A nanobody against a Mortierellaceae LUD domain-containing protein

The nanobody covered a largely helical surface of its target, a LUD domain-containing protein from Mortierellaceae, where a hydrophobic patch lay beside histidines and charged side chains. All structures and binding outcomes described here were computed, and none should be taken as a laboratory measurement.

Target sequence: MSIPQNTNLKETHAELTKSDEKVQSLASSHYSKPASAERINAAKAALEANGFKVYVVNTRADAFEAVKNLIPAGKSINNAHSTTLEEIGFITYIKGETPWKNVHGDILAEKDPVKQAELRRIAGSTVDYYLTSVASITETGHLAHGDLSGSKVGGVAFGSANVIVVAGSNKIVKDELEAWKRQEEYALPLESARVRIAYGLPASAITHYEVIRKANPFNANRIQVIIVNEALGY

Starting nanobody: QVQLVESGGGLVQAGGSLRLSCAASGSILDIDSEGWYRQAPGKQRELVAAIYEEFGTKYADSVKGRFTLSRDNAKNTVYLQMNSLKPEDTAVYYCNVFSGKKYWGQGTQVTVSS

Predicted structure:
């Protein structure tokens, strides 16, 4: 395996949960636990019935290999901030030499704040392959995620030519109502703890919430979903 | 284990320039935020400049137009170019990185004489 060492989910959770009592209670939440094989199969079948291209892999190493196999050499890439992508080793990998044009790295390297903001809005939303995770995959075959800035939603919803979603089986929930509950009651408090530490903000917010219910039949392979038989991210 | 090492501080006349750098003793690979804080004698530590992965580069009002924060992706190193330095810029400057957890450098002294 050539994937560099990456941040362990337990260490990230431990650090985040030290910050306040509500976040501490989330450490043992059922939302942090991987799903049974039966629930993974149900989610896969439901997503496929809704026209999504779905892969199920057993390990984060297999997920990383699947991502590499889906992105042709020479293509531009960008990614959302994602603990899942960190845990499979993708984020560390793209900081080295890769066969792709790393737009995320280009954005961060731009010294002029005005130009950087423009790159983030335009180039960052219109890449050949946009990589992200989601807050939930429903057993009814839907993908649900939110963001604060709108940049993930914009790239996922339309702007990027292809989207690769990587999600641990801990993201599988019953339906859209539980997907919203997971987002608001589990993901948002943990994300708020992260932004307090990382950015000095008082909290995060769900300014945009997107549910993708079916693949576009005129571009069915645009969104490809990798379900990993591990707990990844939050 | 990661340790942040600042360098580039020192004594400079007003109007002069200094370039601070922040290097990790190990690899810091998944960075949410990175930047510089400073603390003058008798004052609280304040943000000088930071690159936020999701929000871009931000500067304190007191340094806008004079200081430039940048990163070298190949070296995974953050630089603070400080031009047109003023006596009020005198402080200990600290590198800060958040990557799964928060890291602080030991600090480097910048002294600007009139």
């Amino acid at each position: 395996m050539s994937i560099p060492q990456n941040t362990n989910l337990k260490e990230t959770h431990a650090e985040l949960t030290k910050s306040d009592e509500k976040v501490q209670s989330l450490a043992s939440s059922h939302y942090s636990k991987p799903a049974s094989a039966e629930r993974i199969n149900a989610a896969k079948a439901a997503l496929e019935a809704n026209g999504f291209k779905v892969y199920v892999v057993n390990t984060r190493a297999d997920a990383f290999e699947a991502v590499k196999n889906l992105i042709p050499a020479g293509k531009s890439i960008n990614n959302a901030h994602s603990t899942t992508l960190e845990e499979i080793g993708f984020i560390t990998y793209i900081k080295g030499e890769t066969p792709w044009k790393n737009v995320h790295g280009d954005i961060l390297a731009e010294k002029d704040p005005v130009k950087q903001a423009e790159l983030r809005r335009i180039a960052g939303s219109t890449v050949d392959y946009y990589l992200t995770s989601v807050a939930s995959i429903t057993e009814t075959g839907h993908l649900a995620h939110g963001d604060l800035s709108g940049s993930k939603v914009g790239g996922v919803a339309f702007g990027s030519a292809n989207v690769i979603v990587v999600a641990g089986s801990n993201k599988i929930v019953k339906d859209e109502l539980e997907a919203w509950k997971r987002q608001e009651e589990y993901a948002l408090p943990l994300e708020s703890a992260r932004v307090r530490i990382a950015y000095g903000l008082p909290a995060s917010a769900i300014t945009h919430y997107e549910v993708i219910r079916k693949a576009n039949p005129f571009n069915a392979n645009r969104i490809q979903v990798i379900i990993v038989n591990e707990a990844l991210g939050y | 284990q990661v340790q942040l090492v600042e360098s580039g501080g020192g004594l400079v006349q007003a109007g002069g320039s200094l370039r601070l750098s922040c290097a990790a003793s190990g690899s810091i690979l998944d960075i949410d935020s990175e930047g510089w804080y400073r603390q003058a004698p008798g004052k609280q530590r304040e943000l000088v400049a930071a690159i936020y992965e999701e929000f871009g580069t931000k500067y304190a009002d007191s340094v806008k137009g004079r200081f430039t924060l940048s990163r070298d992706n190949a070296k995974n190193t953050v630089y603070l170019q400080m031009n047109s330095l003023k006596p009020e810029d005198t402080a200990v400057y600290y590198c800060n990185v958040f990557s799964g957890k928060k890291y602080w450098g030991q600090g480097t002294q910048v002294t600007v004489s009139s």

Numbering runs sequentially along each chain, without an antibody scheme. In the starting model, the binder's three recognition loops (CDR1 to CDR3) gathered around target Ile197, Ala198 and Tyr199, while binder Asp32 and Glu54 formed salt bridges with target Arg194. Every mutation below was made in the binder.

Mutant 1. With p.Ser33Leu in CDR1 and p.Lys102Arg in CDR3, the nanobody outperformed the starting design in silico. Leu33 gave up serine's hydrogen bond to the backbone of target Ala198 but stayed against Tyr199. Where lysine had rested on target Ile197, Arg102 hydrogen-bonded to its backbone and reached target Leu9. The binder also shifted, bringing its framework against target Ile3 and Leu9. Both mutations were carried forward, though their contributions could not be separated.

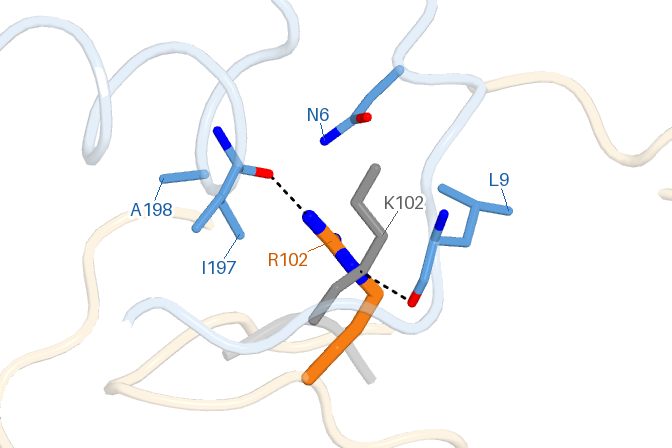
The p.Lys102Arg site, with the old side chain in gray, the new one in orange and target residues, including Leu9, Ile197 and Ala198, in blue. Throughout, dashed lines are the polar contacts of just the one model drawn; the text follows the consensus of the predictions, so the two can differ.

Mutant 2. Combining p.Ile31Met in CDR1 with p.Tyr59Phe in CDR2 was strongly disfavored by the calculation relative to the best design so far. Ile31 had only grazed target Lys95, as Tyr59 had target Ile3, Lys111 and Pro113. The mutant could not be placed reliably on the target, which such faint contacts did not explain. Neither mutation was kept.

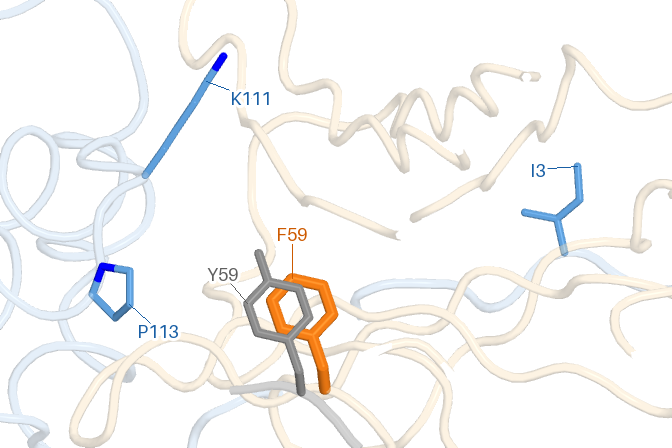
The p.Tyr59Phe site with target Ile3, Lys111 and Pro113.

Mutant 3. After p.Glu53Asp in CDR2, predicted affinity rose. The shorter acid no longer lay against target His104 but kept its hydrogen bond to that ring and its contact with target His81. A backbone hydrogen bond to target Arg120 passed from binder Glu54 to Asp53, and binder Asp30 gained a hydrogen bond to target His81. Removing a methylene may have let the loop settle more comfortably without changing its charge. Asp53 was retained.

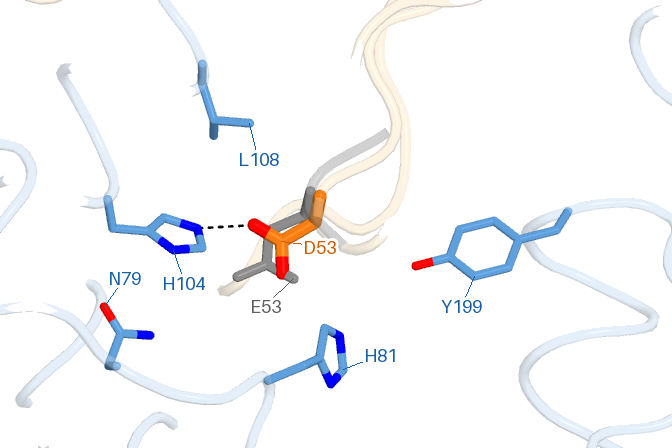
The p.Glu53Asp site among target His81, His104 and their neighbors.

Mutant 4. A design carrying p.Ile28Tyr and p.Asp32Ile in CDR1 and p.Gly56Tyr in CDR2 greatly underperformed the best design so far in silico. Ile28 and Gly56 had been peripheral, whereas Asp32 had hydrogen-bonded to target His81 and paired with target Arg194. Isoleucine can do neither, making it a plausible cause, although the added tyrosines could also have interfered. The mutant had no dependable binding orientation and was dropped.

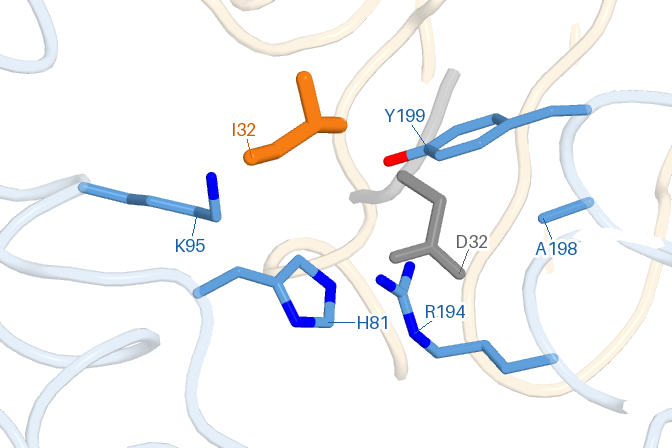
The p.Asp32Ile site, overlaid on the earlier design's pose, with target His81, Arg194 and Tyr199.

Mutant 5. With p.Arg102Leu in CDR3, predicted affinity fell sharply. Arg102 had been hydrogen-bonding to the backbone of target Leu9, Ile197 and Ala198, and with leucine no convincing complex emerged. Backbone carbonyls suit the donors on arginine's long side chain, so a purely hydrocarbon replacement probably removed an anchor. Arg102 stayed.

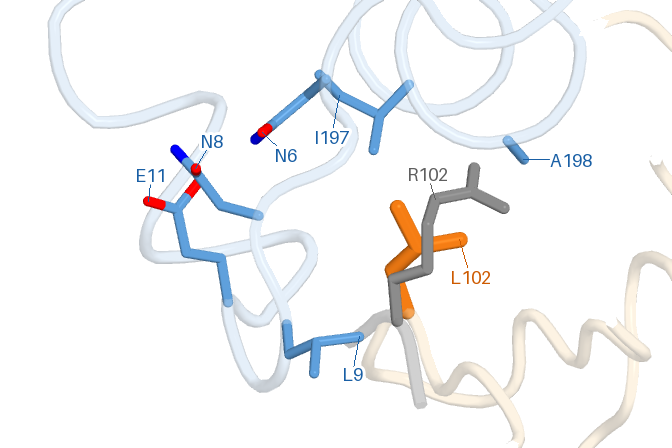
The p.Arg102Leu site with target Leu9, Ile197 and Ala198.

Mutant 6. The CDR3 mutation p.Phe98Tyr was favored by the calculation. The ring remained against target Ile197 and Ala198, and the residue gained a hydrogen bond to the backbone of target His13. The hydroxyl apparently added a polar contact at no cost to packing, and Tyr98 joined the best design so far.

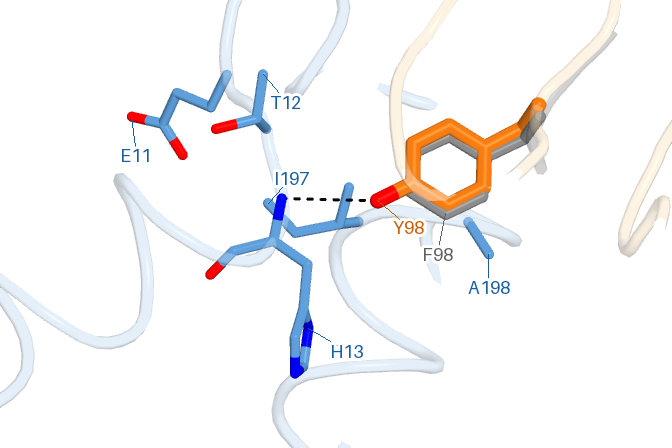
The p.Phe98Tyr site with target His13, Ile197 and Ala198.

Mutant 7. Introducing p.Thr57Ile in CDR2 gave a design that underperformed in silico. Threonine had hydrogen-bonded to target Gln116 through both side chain and backbone, whereas isoleucine simply leaned on target Lys111, Pro113 and Gln116. Framework hydrogen bonds to target Ser2 and Gln5 also disappeared. Extra hydrophobic contact seemed a poor exchange on this largely polar stretch, and Thr57 was kept.

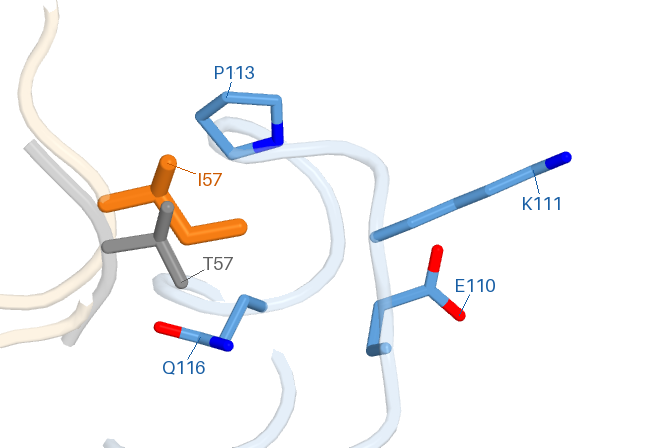
The p.Thr57Ile site with target Lys111, Pro113 and Gln116.

Mutant 8. Together, p.Asp53Tyr in CDR2 and p.Gly100Asn in CDR3 were heavily disfavored by the calculation. Tyr53 lay against target His81 and His104 and hydrogen-bonded to Asn79, but lost the backbone bond to target Arg120. Asn100 found no lasting partner where glycine had brushed target Thr12 and His13, and binder Tyr98 lost its bond to His13. Either mutation could have been responsible, and both were discarded.

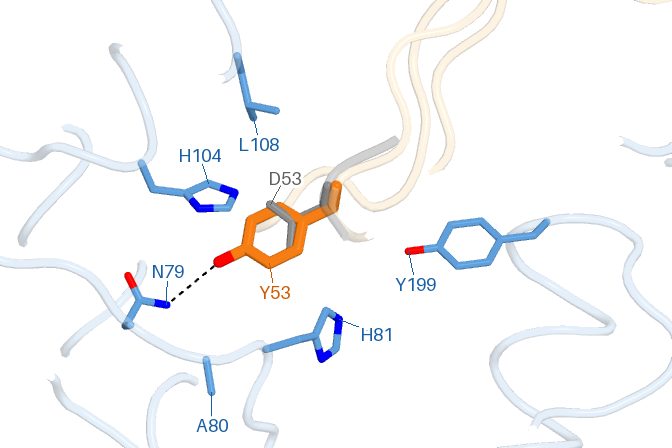
The p.Asp53Tyr site with target Asn79, His81 and His104.

Mutant 9. The CDR1 exchange p.Leu33Ile made predicted affinity fall steeply. Isoleucine actually engaged target Ala198 and Tyr199, which leucine by then only skimmed. Elsewhere, however, binder Glu54 lost its packing against target Tyr199, and binder Asp61 and Tyr98 lost their hydrogen bonds to target Ser2 and His13, respectively. Branching next to the backbone may have disturbed the wider fit, so that a local gain came at a greater cost. Leu33 remained.

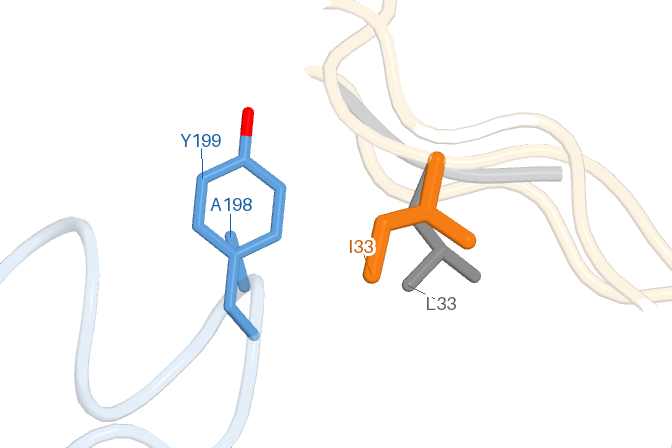
The p.Leu33Ile site with target Ala198 and Tyr199.

Mutant 10. The p.Glu54Trp mutant, altered in CDR2, underperformed in silico by a wide margin. Glu54 had rested against target His81 and Tyr199, hydrogen-bonded to that tyrosine and formed a salt bridge with target Arg194. With tryptophan, the binder's position became uncertain, plausibly because of lost charge, added bulk or both. The glutamate was retained.

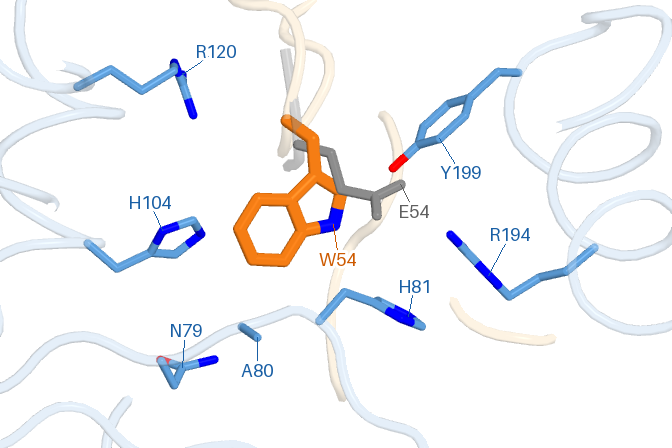
The p.Glu54Trp site among target His81, Arg194, Tyr199 and their neighbors.

Mutant 11. Placing p.Tyr59Pro in CDR2 was strongly disfavored by the calculation. Tyrosine had made only glancing contact with target Ile3 and Pro113, and proline made none consistently. The binder moved, separating its Asp30 from target Glu86 and Ile91 and breaking the hydrogen bond between its Asp32 and target His81. Tyr59 was kept. It may support the binder's own structure, an idea compatible with mutant 2 as well.

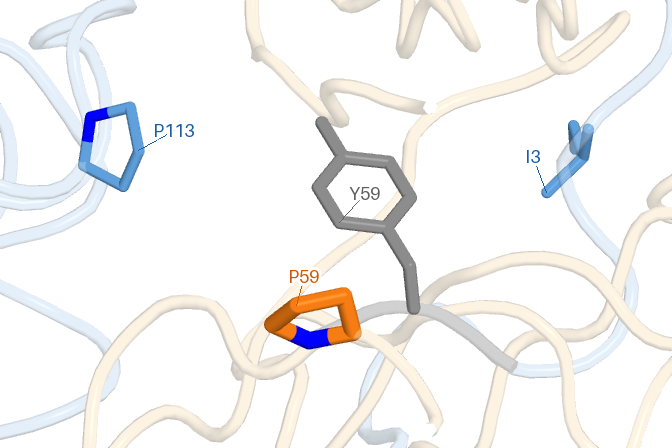
The p.Tyr59Pro site with target Ile3 and Pro113.

Mutant 12. A design with p.Leu29Gly, p.Tyr52Leu and p.Gly100Arg, one in each CDR, outperformed the best design so far in silico. Position 29 remained at the fringe of the interface, and Leu52 kept tyrosine's contact with target Tyr199 while losing that with Ile3. Arg100 formed salt bridges with target Glu86 and Glu87, which glycine could not do. Binder Asp30 and Asp32 also gained hydrogen bonds to target Ser82 and Tyr199, respectively. All three mutations went forward, with none singled out by this comparison.

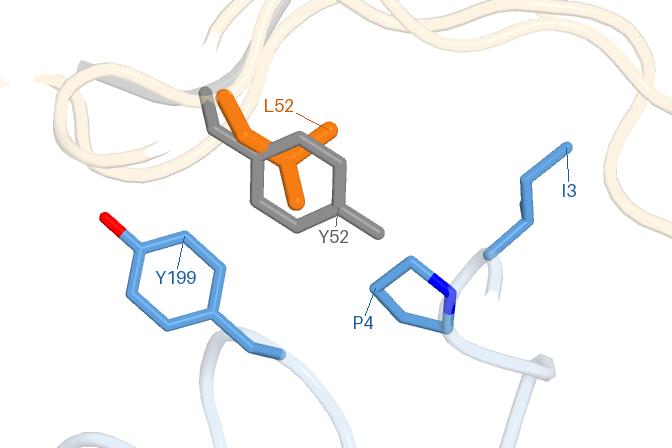
The p.Tyr52Leu site with target Ile3, Pro4 and Tyr199.

Mutant 13. With p.Gly29Asp in CDR1, predicted affinity fell a long way. Aspartate hydrogen-bonded to target Thr92, which glycine had hardly reached, but binder Ile28 lost its packing against target Lys95 and binder Asp30 its bond to target Ser82. Another negative charge near target Glu86 may have unsettled the loop. Gly29 stayed.

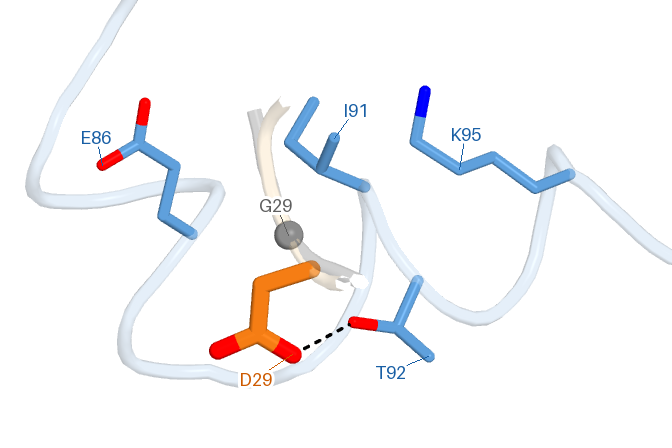
The p.Gly29Asp site with target Glu86, Ile91, Thr92 and Lys95.

Mutant 14. The CDR3 reversion p.Arg100Gly left predicted affinity essentially unchanged. The salt bridges to target Glu86 and Glu87 vanished with nothing in their place, suggesting that they had added little, perhaps because pairing charges means stripping water from them. The gain in mutant 12 therefore probably came from Gly29, Leu52 or both. The best design so far kept Arg100.

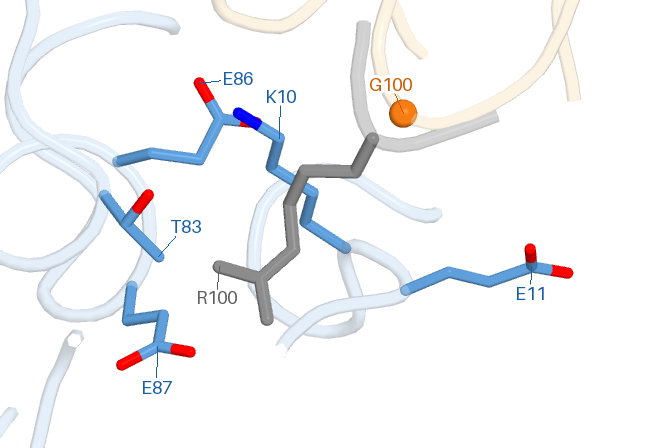
The p.Arg100Gly site with target Glu86, Glu87 and their neighbors.

Mutant 15. In CDR1, p.Asp30Leu was favored by the calculation. Aspartate had hydrogen-bonded to the backbone of target Ser82 but sat close to the negative charge of target Glu86. Leucine nestled against target His81, Ser82, Glu86 and Ile91, with its backbone hydrogen-bonded to Glu86. Relief of repulsion, together with the packing, probably outweighed the lost side-chain bond. Leu30 was adopted.

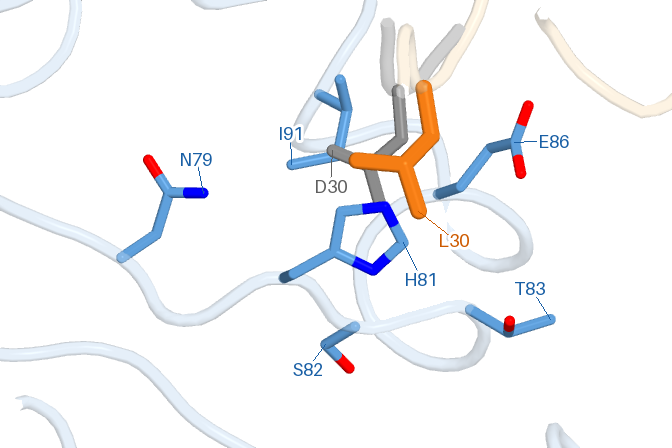
The p.Asp30Leu site with target His81, Ser82, Glu86 and Ile91.

Mutant 15 was the overall best, far outperforming the starting nanobody in silico with a confidently modelled interface. It carried p.Leu29Gly, p.Asp30Leu, p.Ser33Leu, p.Tyr52Leu, p.Glu53Asp, p.Phe98Tyr, p.Gly100Arg and p.Lys102Arg.

Final nanobody: QVQLVESGGGLVQAGGSLRLSCAASGSIGLIDLEGWYRQAPGKQRELVAAILDEFGTKYADSVKGRFTLSRDNAKNTVYLQMNSLKPEDTAVYYCNVYSRKRYWGQGTQVTVSS

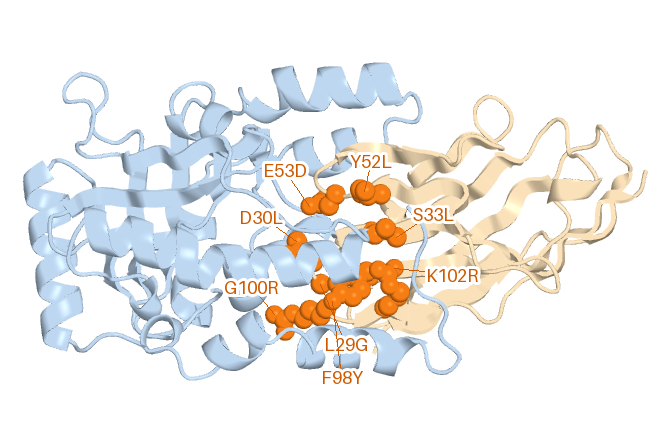
The final complex, with the target in pale blue, the binder in pale orange and side chains that differ from the start as orange spheres.

Against this target, the predictions favored a binder that covered Ile197, Ala198 and Tyr199 while satisfying the polar groups around them. Binder Leu33, Leu52, Phe55 and Tyr98 supplied the cover, acids at 32 and 54 paired with target Arg194, and Arg102 donated hydrogen bonds to the target's backbone. The calculations also preferred a short acid at binder position 53, a hydrogen-bonding threonine at 57 and an uncharged leucine at 30, while arginine at 100 was dispensable. They argued against acids at binder positions 29 and 30 near target Glu86, isoleucine at 33 or 57, proline at 59, and hydrophobic replacements for the charged residues at 54, 102 and probably 32.